Designing an antibody Fv against Clostridium Veg protein

The target is the Veg protein of Clostridium, or possibly one domain of it: MELNKTIATIKKDIQNHLGEKVTLKANGGRKKILVNDGVIESVHPSIFVVRLENDTQRTVTYSYSDVLTKTVLLYYPV

The starting antibody Fv pairs a heavy chain (HC) and a light chain (LC) variable domain: VH: EVQLQESGPSLVKPSQTLSLTCSVTGDSITRDIWSWIRKFPGNKLEYMGYIYPDGSTAYHPSLKSRISITRDTSKNQYYLQLNSVTTEDTATYYCARLSLDYWGQGTSVTVSS VL: DIVLTQSPATLSVTPGDSVSLSCRASQSIKKALHWYQQKSHESPRLLIKYASKLESGIPSRFSGSGSGTDFTLSINSVETEDFGMYFCQQNYGDLYTFGGGTKLEIK

Folding the sequences together gives this model.
Amino acid sequence: MELNKTIATIKKDIQNHLGEKVTLKANGGRKKILVNDGVIESVHPSIFVVRLENDTQRTVTYSYSDVLTKTVLLYYPV
Amino acid sequence: EVQLQESGPSLVKPSQTLSLTCSVTGDSITRDIWSWIRKFPGNKLEYMGYIYPDGSTAYHPSLKSRISITRDTSKNQYYLQLNSVTTEDTATYYCARLSLDYWGQGTSVTVSS
Amino acid sequence: DIVLTQSPATLSVTPGDSVSLSCRASQSIKKALHWYQQKSHESPRLLIKYASKLESGIPSRFSGSGSGTDFTLSINSVETEDFGMYFCQQNYGDLYTFGGGTKLEIK
């Protein structure tokens, strides 16, 4: 059974992982998946910020809509 | 290394607009979230608001009617405007990257007739 | 608003003492609690992120613990440069807030 996700549910789920490691998988174009490891650094009304593990001076920003549409996929280590 | 520096007047009269500038070096202000924070007499700290990479803003609800945060990406500067100030707005004002790993040195602003 | 209550307001110690500073949140903020030091005439300095993660360049005598509503900053063997104000701050809610601070002063 597929869960009906909302922006609020996606935001809450990400909020619950503030400060935790995450793997981001995003479409890099030309059938390529870009994979980045980072830490959920902050959560905001429409976007969230991930600090990259391999370059801690860099962050990437995604909207909750990006997660909803699966433009970016989040994986948390177990 | 990222550096931030506040500039602006140290004295503002009641009912006027407080305007401050934050000059940022070592990073593009379009790559992160930037904030204004103030410290009241008595050591209380308050987030005033933020400006996001796309230029949109979020403000403390108690300030929303009189605050504006803007930027000039060509100068790598962002700005605070606080309208209709009162003596209760007397504080040290800081600009900071939202993650709070980089702060300006702070600028003391007194609101007094 | 998520209220952060710091105690004690003032802590008087002799260099070499070990101390603990408390921060209590009005609701669970999980581990989204951060600690800052501010010395006279300086901007705040980040010490600890996410309750327990020591920031780069911060001496190992600083440590943090806690989750949910109760958090502690510990300083093992206080040094003279450690005196000043300490603030907790949360980024769990949409509105970030600070605690009222604890002043660490020489006895």

The target site runs from a helix bearing Lys11, Lys12, Gln15 and Asn16, past Leu18 and Gly19, to strands and a loop presenting Glu41, His44, Ile47 and Arg51. Binder residues are marked HC or LC, all others belong to the target, and numbering is sequential along each chain. None of these antibodies has been made or assayed; their structures and binding effects are computed.

What follows from HC S99T/LC Y96A? The pair is predicted to impair binding. HC Ser99 only grazes Glu41 and Arg51, whereas threonine packs against the first and hydrogen-bonds to the second. LC Tyr50 also gains packing on Glu41. Alanine, however, gives up the light contact of LC Tyr96 with Ser42, Val43 and His44, and losing that ring may outweigh the gains. The starting design remains the parent sequence, the best so far, from which each variant is made.

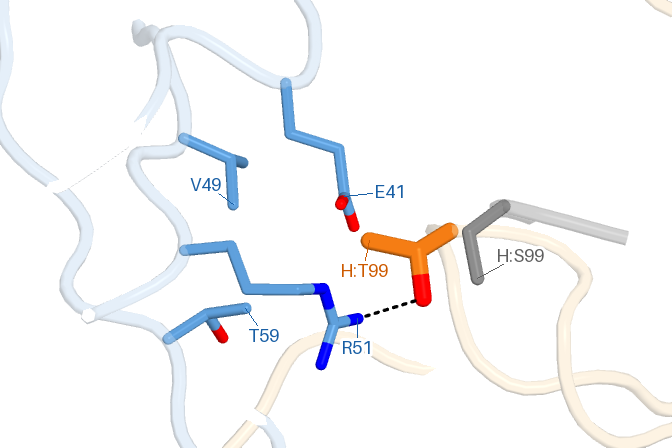
HC S99T is shown near Glu41 and Arg51, with the old side chain gray, the new one orange and target residues blue. Here and below, any dashes link polar atoms that lie close in one sampled model; the text follows the consensus of the predictions, so the two can differ.

How does LC K53R/N91F/Y92Q fare? It is predicted to be severely damaging. In the parent sequence, LC Lys53 and LC Asn91 hydrogen-bond to the backbones of Gly19 and Glu41, respectively, while LC Tyr92 bonds to Lys12 and lies against Gln15. The variant cannot be placed reliably, perhaps partly because phenylalanine cannot supply asparagine's side-chain hydrogen bond.

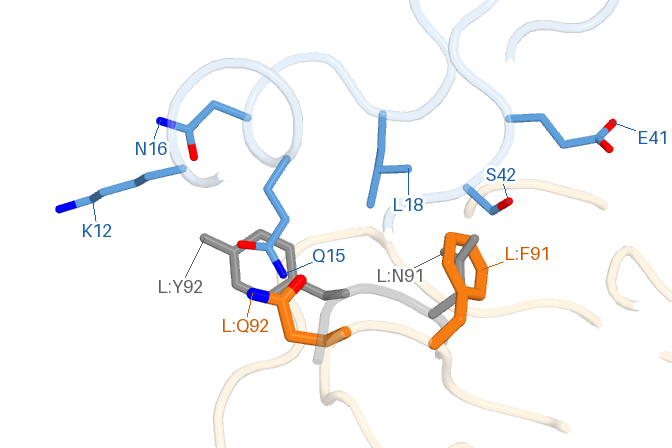
LC N91F/Y92Q is shown with Lys12, Gln15 and Glu41.

What about HC I33L/LC K30R/LC Y96L? Predicted binding is impaired. HC Ile33 contacts both His44 and Ile47, but the differently branched leucine keeps only His44. LC Leu96 makes no lasting contact, and LC Tyr92 loses its bond to Lys12. A new hydrogen bond from LC Arg30 to the Asn16 backbone apparently does not compensate.

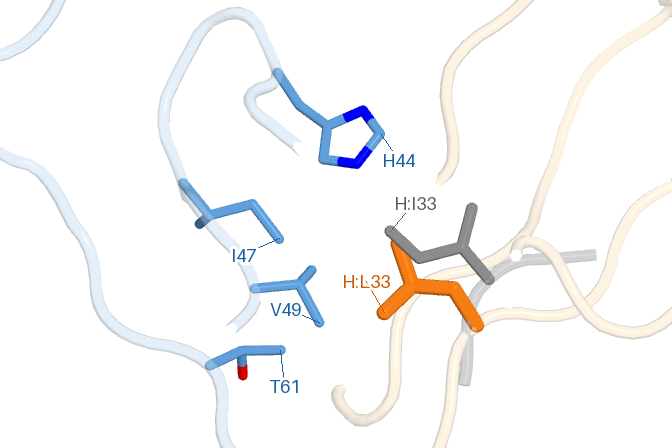
HC I33L is shown beside His44 and Ile47.

How does HC L98F/S99A, in CDR-H3, compare? These substitutions are predicted to be damaging. HC Leu98 originally rests against His44, with HC Ser99 near Glu41 and Arg51. The variant's placement is uncertain, so contacts cannot show whether the added bulk or the missing hydroxyl is responsible.

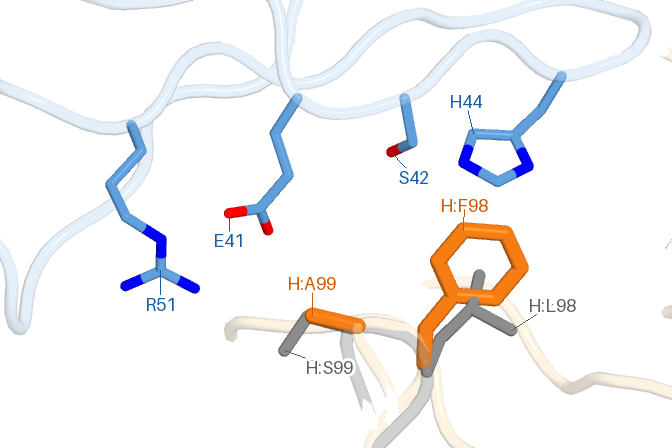
HC L98F/S99A appears with Glu41, His44 and Arg51.

What does HC Y52S/LC Y50L do? It is predicted to impair binding. HC Tyr52 covers His44 and Ile47, while serine merely brushes Ile47. Leucine at LC 50 retains Gly19 but loses tyrosine's packing on Leu18 and its hydrogen bond to the Glu41 backbone. Both smaller side chains cover less of the target, a plausible reason for the decline.

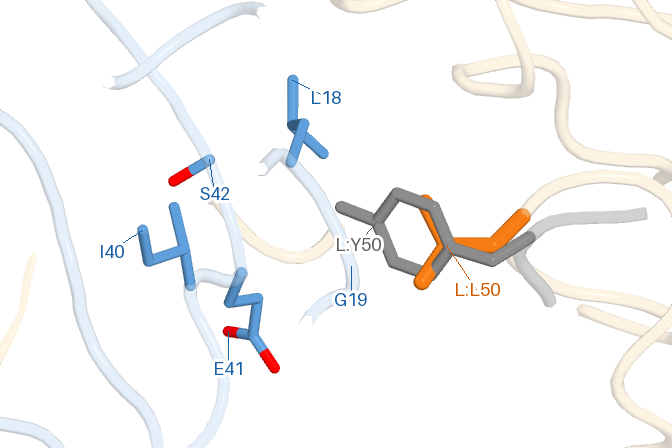
LC Y50L is shown near Leu18, Gly19 and Glu41.

Where does LC Y92I/Y96D lead? Predicted binding is greatly impaired, and no dependable pose emerges. Isoleucine lacks the ring and hydroxyl that LC Tyr92 presents to Gln15 and Lys12. Aspartate at LC 96 would put a charge near Ser42, Val43 and His44, where shedding its water could be costly.

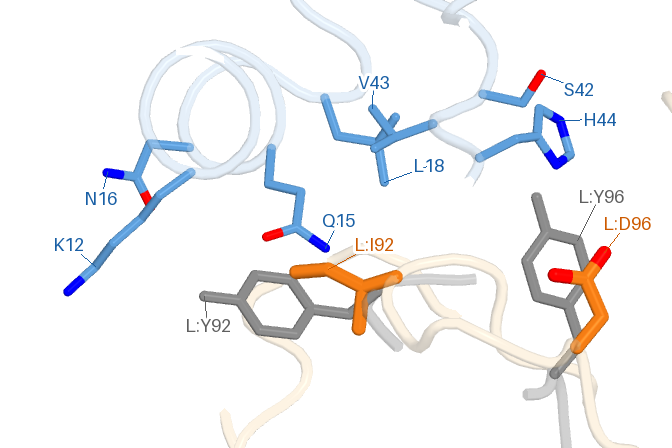
LC Y92I/Y96D appears with Lys12, Gln15, Ser42 and His44.

What is the effect of LC K30N/Y92T? This variant is predicted to be damaging. It shortens two side chains that lie against the target helix, LC Lys30 at Asn16 and LC Tyr92 at Gln15. The replacements may lack the necessary reach, although the modelled complex is too uncertain to tell.

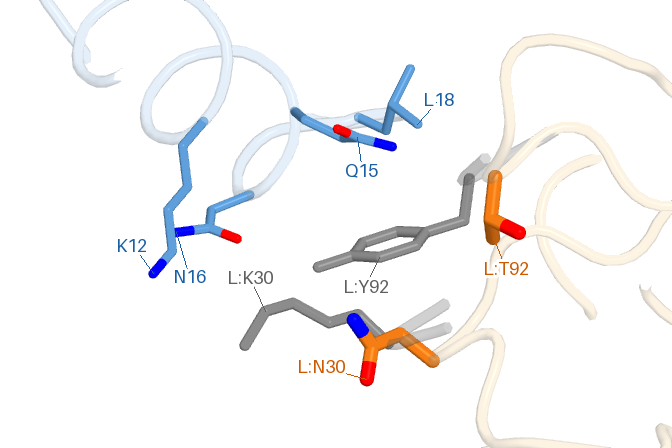
LC K30N/Y92T is shown beside Lys12, Gln15 and Asn16.

How does HC D32T/LC Y92H perform? The prediction is a large impairment of binding, with no trustworthy placement. HC Asp32 sits at the fringe of Arg51 and Thr59, so threonine removes a potentially useful negative charge. Histidine keeps a ring at LC 92, but it is smaller and may not reproduce tyrosine's contacts with the helix.

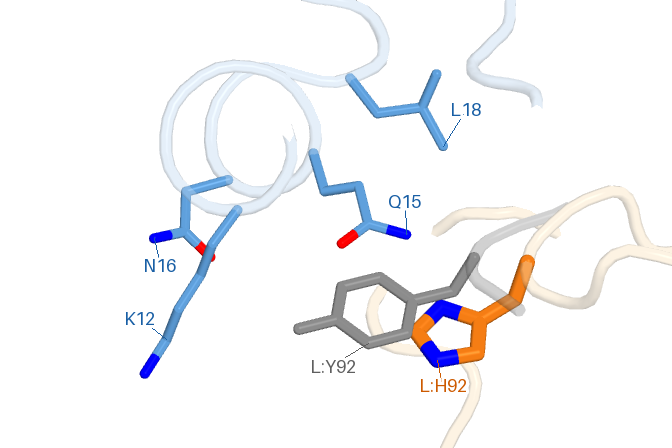
LC Y92H is shown with Lys12, Gln15 and Asn16.

What comes of LC Y50W/K53R, in CDR-L2? It is predicted to improve binding and becomes the parent sequence. Tryptophan keeps Leu18 and Gly19 and trades the hydrogen bond to the Glu41 backbone for packing against that residue. Arginine preserves lysine's bond to the Gly19 backbone. Elsewhere, LC Lys30 gains a bond to the Asn16 backbone, while HC Leu98 loses its His44 packing and LC Tyr92 its Lys12 bond. The broader indole may suit the surface left open by glycine, though neither substitution is tested alone.

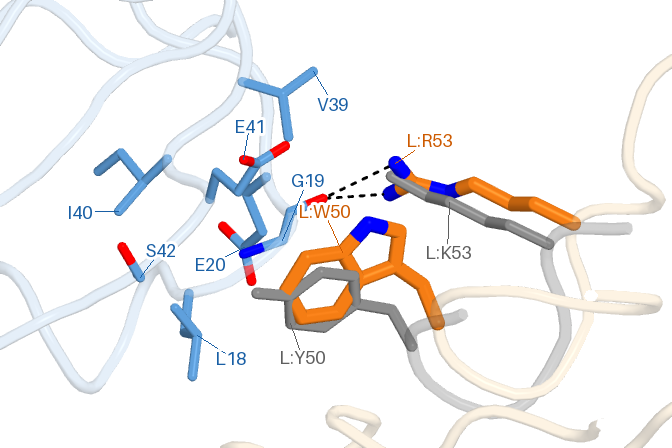
LC Y50W/K53R appears near Leu18, Gly19 and Glu41.

What happens with HC P53N/HC R97Q/LC K30T? The combination is predicted to be advantageous, and all three substitutions enter the parent sequence. HC Arg97 holds a positive charge close to Arg51, so neutral glutamine plausibly relieves repulsion. HC Asn53, like proline, only skims Thr61, and LC Thr30 gives up the bond to Asn16. Meanwhile, HC Tyr50 gains packing and a hydrogen bond with His44, and HC Ser99 bonds to Glu41. The benefit may therefore be partly indirect and cannot be assigned to one substitution.

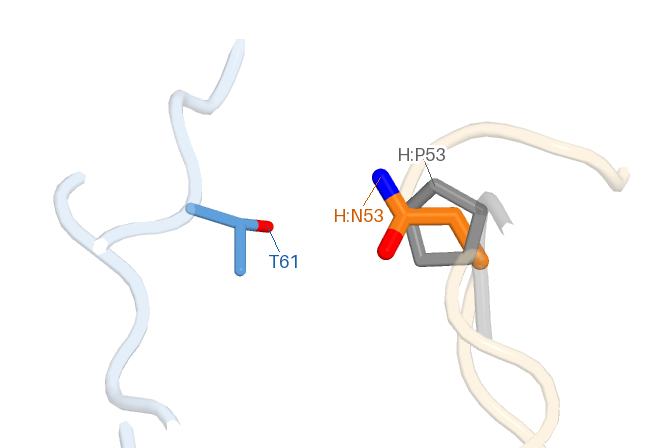
HC P53N is shown beside Thr61.

What if LC T30K/W50Y restores two starting residues? The reversal is predicted to be strongly damaging. Lysine again lies against Asn16, and tyrosine recovers its Glu41 backbone bond in place of tryptophan's packing there. Across the interface, HC Asp32 loses a salt bridge to Arg51 present in the parent sequence, and the hydrogen bonds from HC Tyr50 to His44 and HC Ser99 to Glu41 disappear. These LC positions may influence how the HC sits.

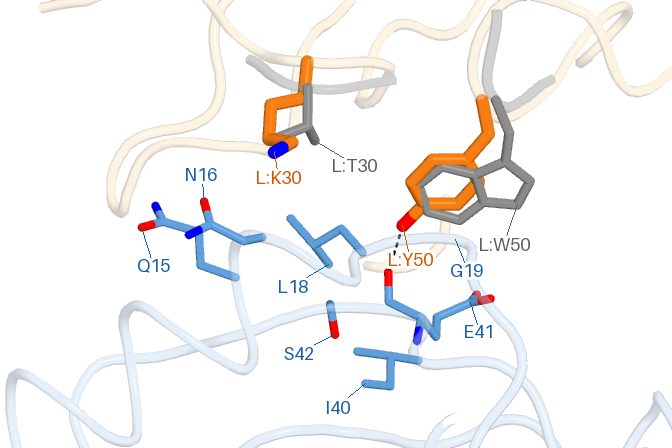
LC T30K/W50Y appears with Asn16, Leu18, Gly19 and Glu41.

How does LC A32F/Y92S turn out? It is predicted to impair binding severely, and its bound position is unresolved. LC Ala32 fits against Leu18, where phenylalanine may be too large. Serine removes the ring of LC Tyr92, a residue that now hydrogen-bonds to both Lys12 and Asn16 while resting on Gln15.

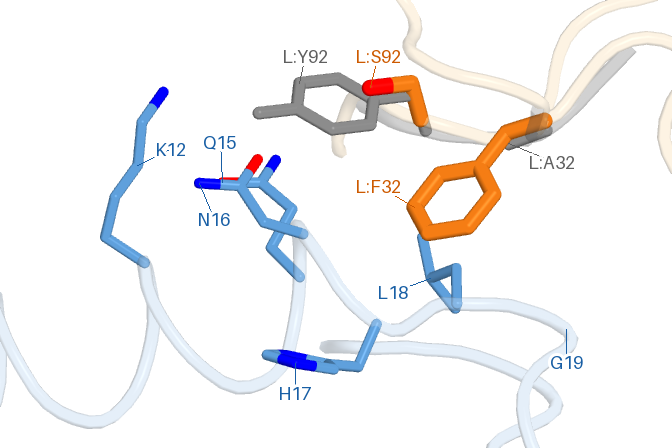
LC A32F/Y92S is laid onto the pose of the parent sequence, near Lys12, Gln15, Asn16 and Leu18.

What results from HC S99D/LC G93N/LC Y96E? Heavy damage to binding is predicted. HC Ser99 hydrogen-bonds to Glu41, which an aspartate would probably repel. Glutamate adds another negative charge where LC Tyr96 grazes Ser42 and His44, and asparagine replaces the flexible LC Gly93 near Gln15. Without a reliable pose, repulsion remains a tentative explanation.

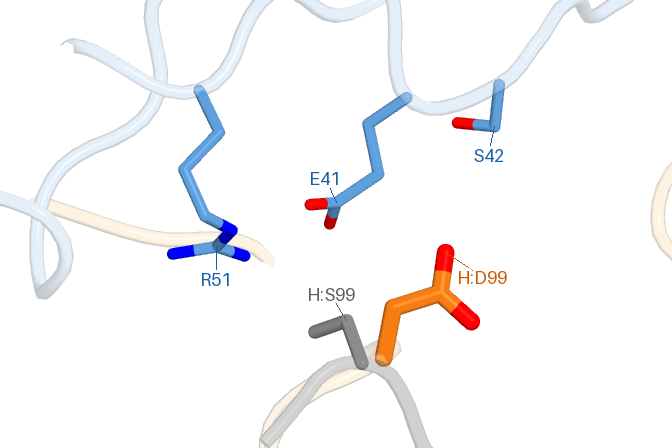
HC S99D is shown with Glu41, Ser42 and Arg51.

What does LC G93R/D94Y bring? Binding is predicted to be impaired. Tyrosine exchanges the salt bridge between LC Asp94 and Lys11 for packing on Pro45, and LC Arg93 finds no steady partner. The antibody shifts: HC Tyr52 bonds to His44 and HC Asn53 meets Thr61, but the polar links from HC Asp32, HC Tyr50 and HC Ser99 are lost. The Lys11 salt bridge may help hold the orientation.

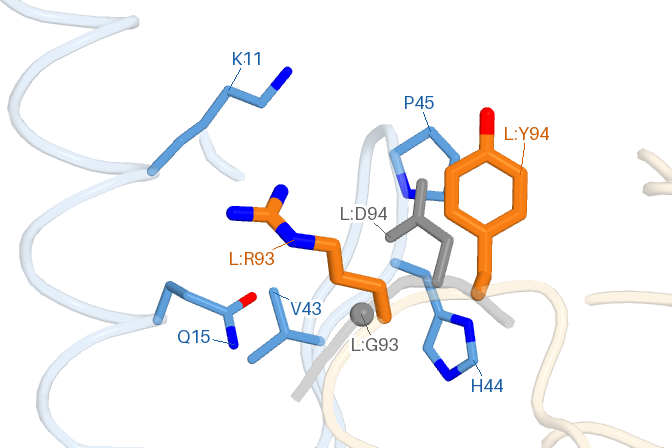
LC G93R/D94Y appears near Lys11, Gln15 and Pro45.

How does HC D32H/HC S99T/LC W50Y compare? It is predicted to be highly damaging. Histidine forfeits the Arg51 salt bridge and only brushes Gln57 and Thr59. Threonine still packs against Glu41 but hydrogen-bonds to Arg51 instead. Tyrosine again swaps packing on Glu41 for a backbone bond. Both variants containing LC W50Y fall far behind, which suggests a preference for tryptophan without isolating it.

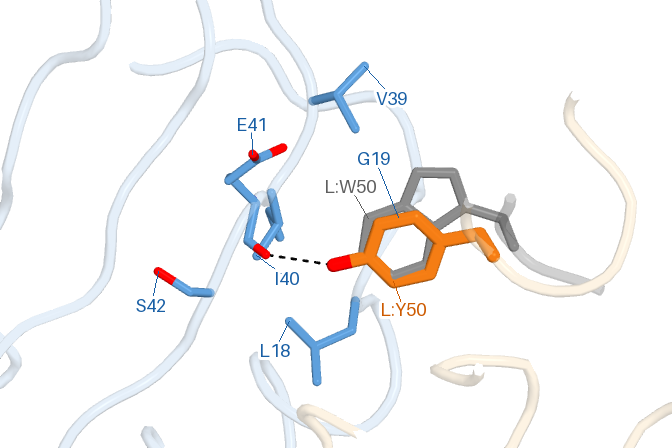
LC W50Y is shown beside Leu18, Gly19 and Glu41.

The best design overall carries HC P53N/R97Q and LC K30T/Y50W/K53R. It is predicted to improve binding greatly over the start, with moderate confidence in the modelled interface. Its sequence is: VH: EVQLQESGPSLVKPSQTLSLTCSVTGDSITRDIWSWIRKFPGNKLEYMGYIYNDGSTAYHPSLKSRISITRDTSKNQYYLQLNSVTTEDTATYYCAQLSLDYWGQGTSVTVSS VL: DIVLTQSPATLSVTPGDSVSLSCRASQSITKALHWYQQKSHESPRLLIKWASRLESGIPSRFSGSGSGTDFTLSINSVETEDFGMYFCQQNYGDLYTFGGGTKLEIK

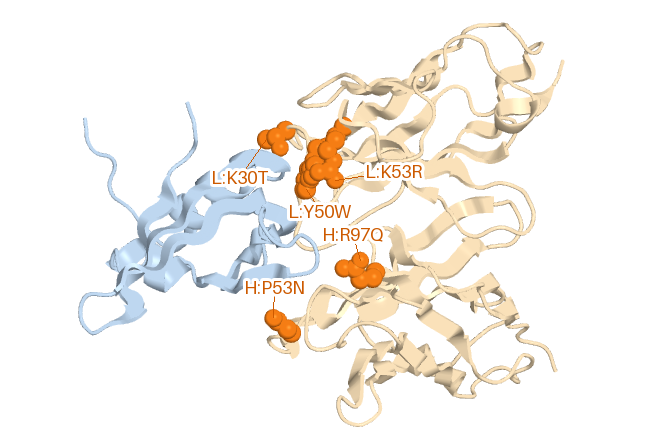
The whole final complex shows the target in pale blue, the binder in pale orange and side chains that differ from the start as orange spheres.

Along the target helix, the predictions favor tyrosine at LC 92 against Lys12, Gln15 and Asn16, and aspartate at LC 94 opposite Lys11. Around Leu18, Gly19 and Glu41, they favor a small LC Ala32, a broad LC Trp50 and the hydrogen-bonding LC Asn91 and HC Ser99. His44 is met by hydrophobic HC Ile33 and aromatic HC Tyr50, and Arg51 by acidic HC Asp32 and the packing of HC Leu100, with a neutral residue at HC 97.

The predictions disfavor replacing LC Tyr92 or even the lightly contacting LC Tyr96, crowding Leu18, giving up either salt bridge, and placing like charges beside Glu41 or Arg51. Because every variant combines substitutions, these preferences for individual positions remain inferences.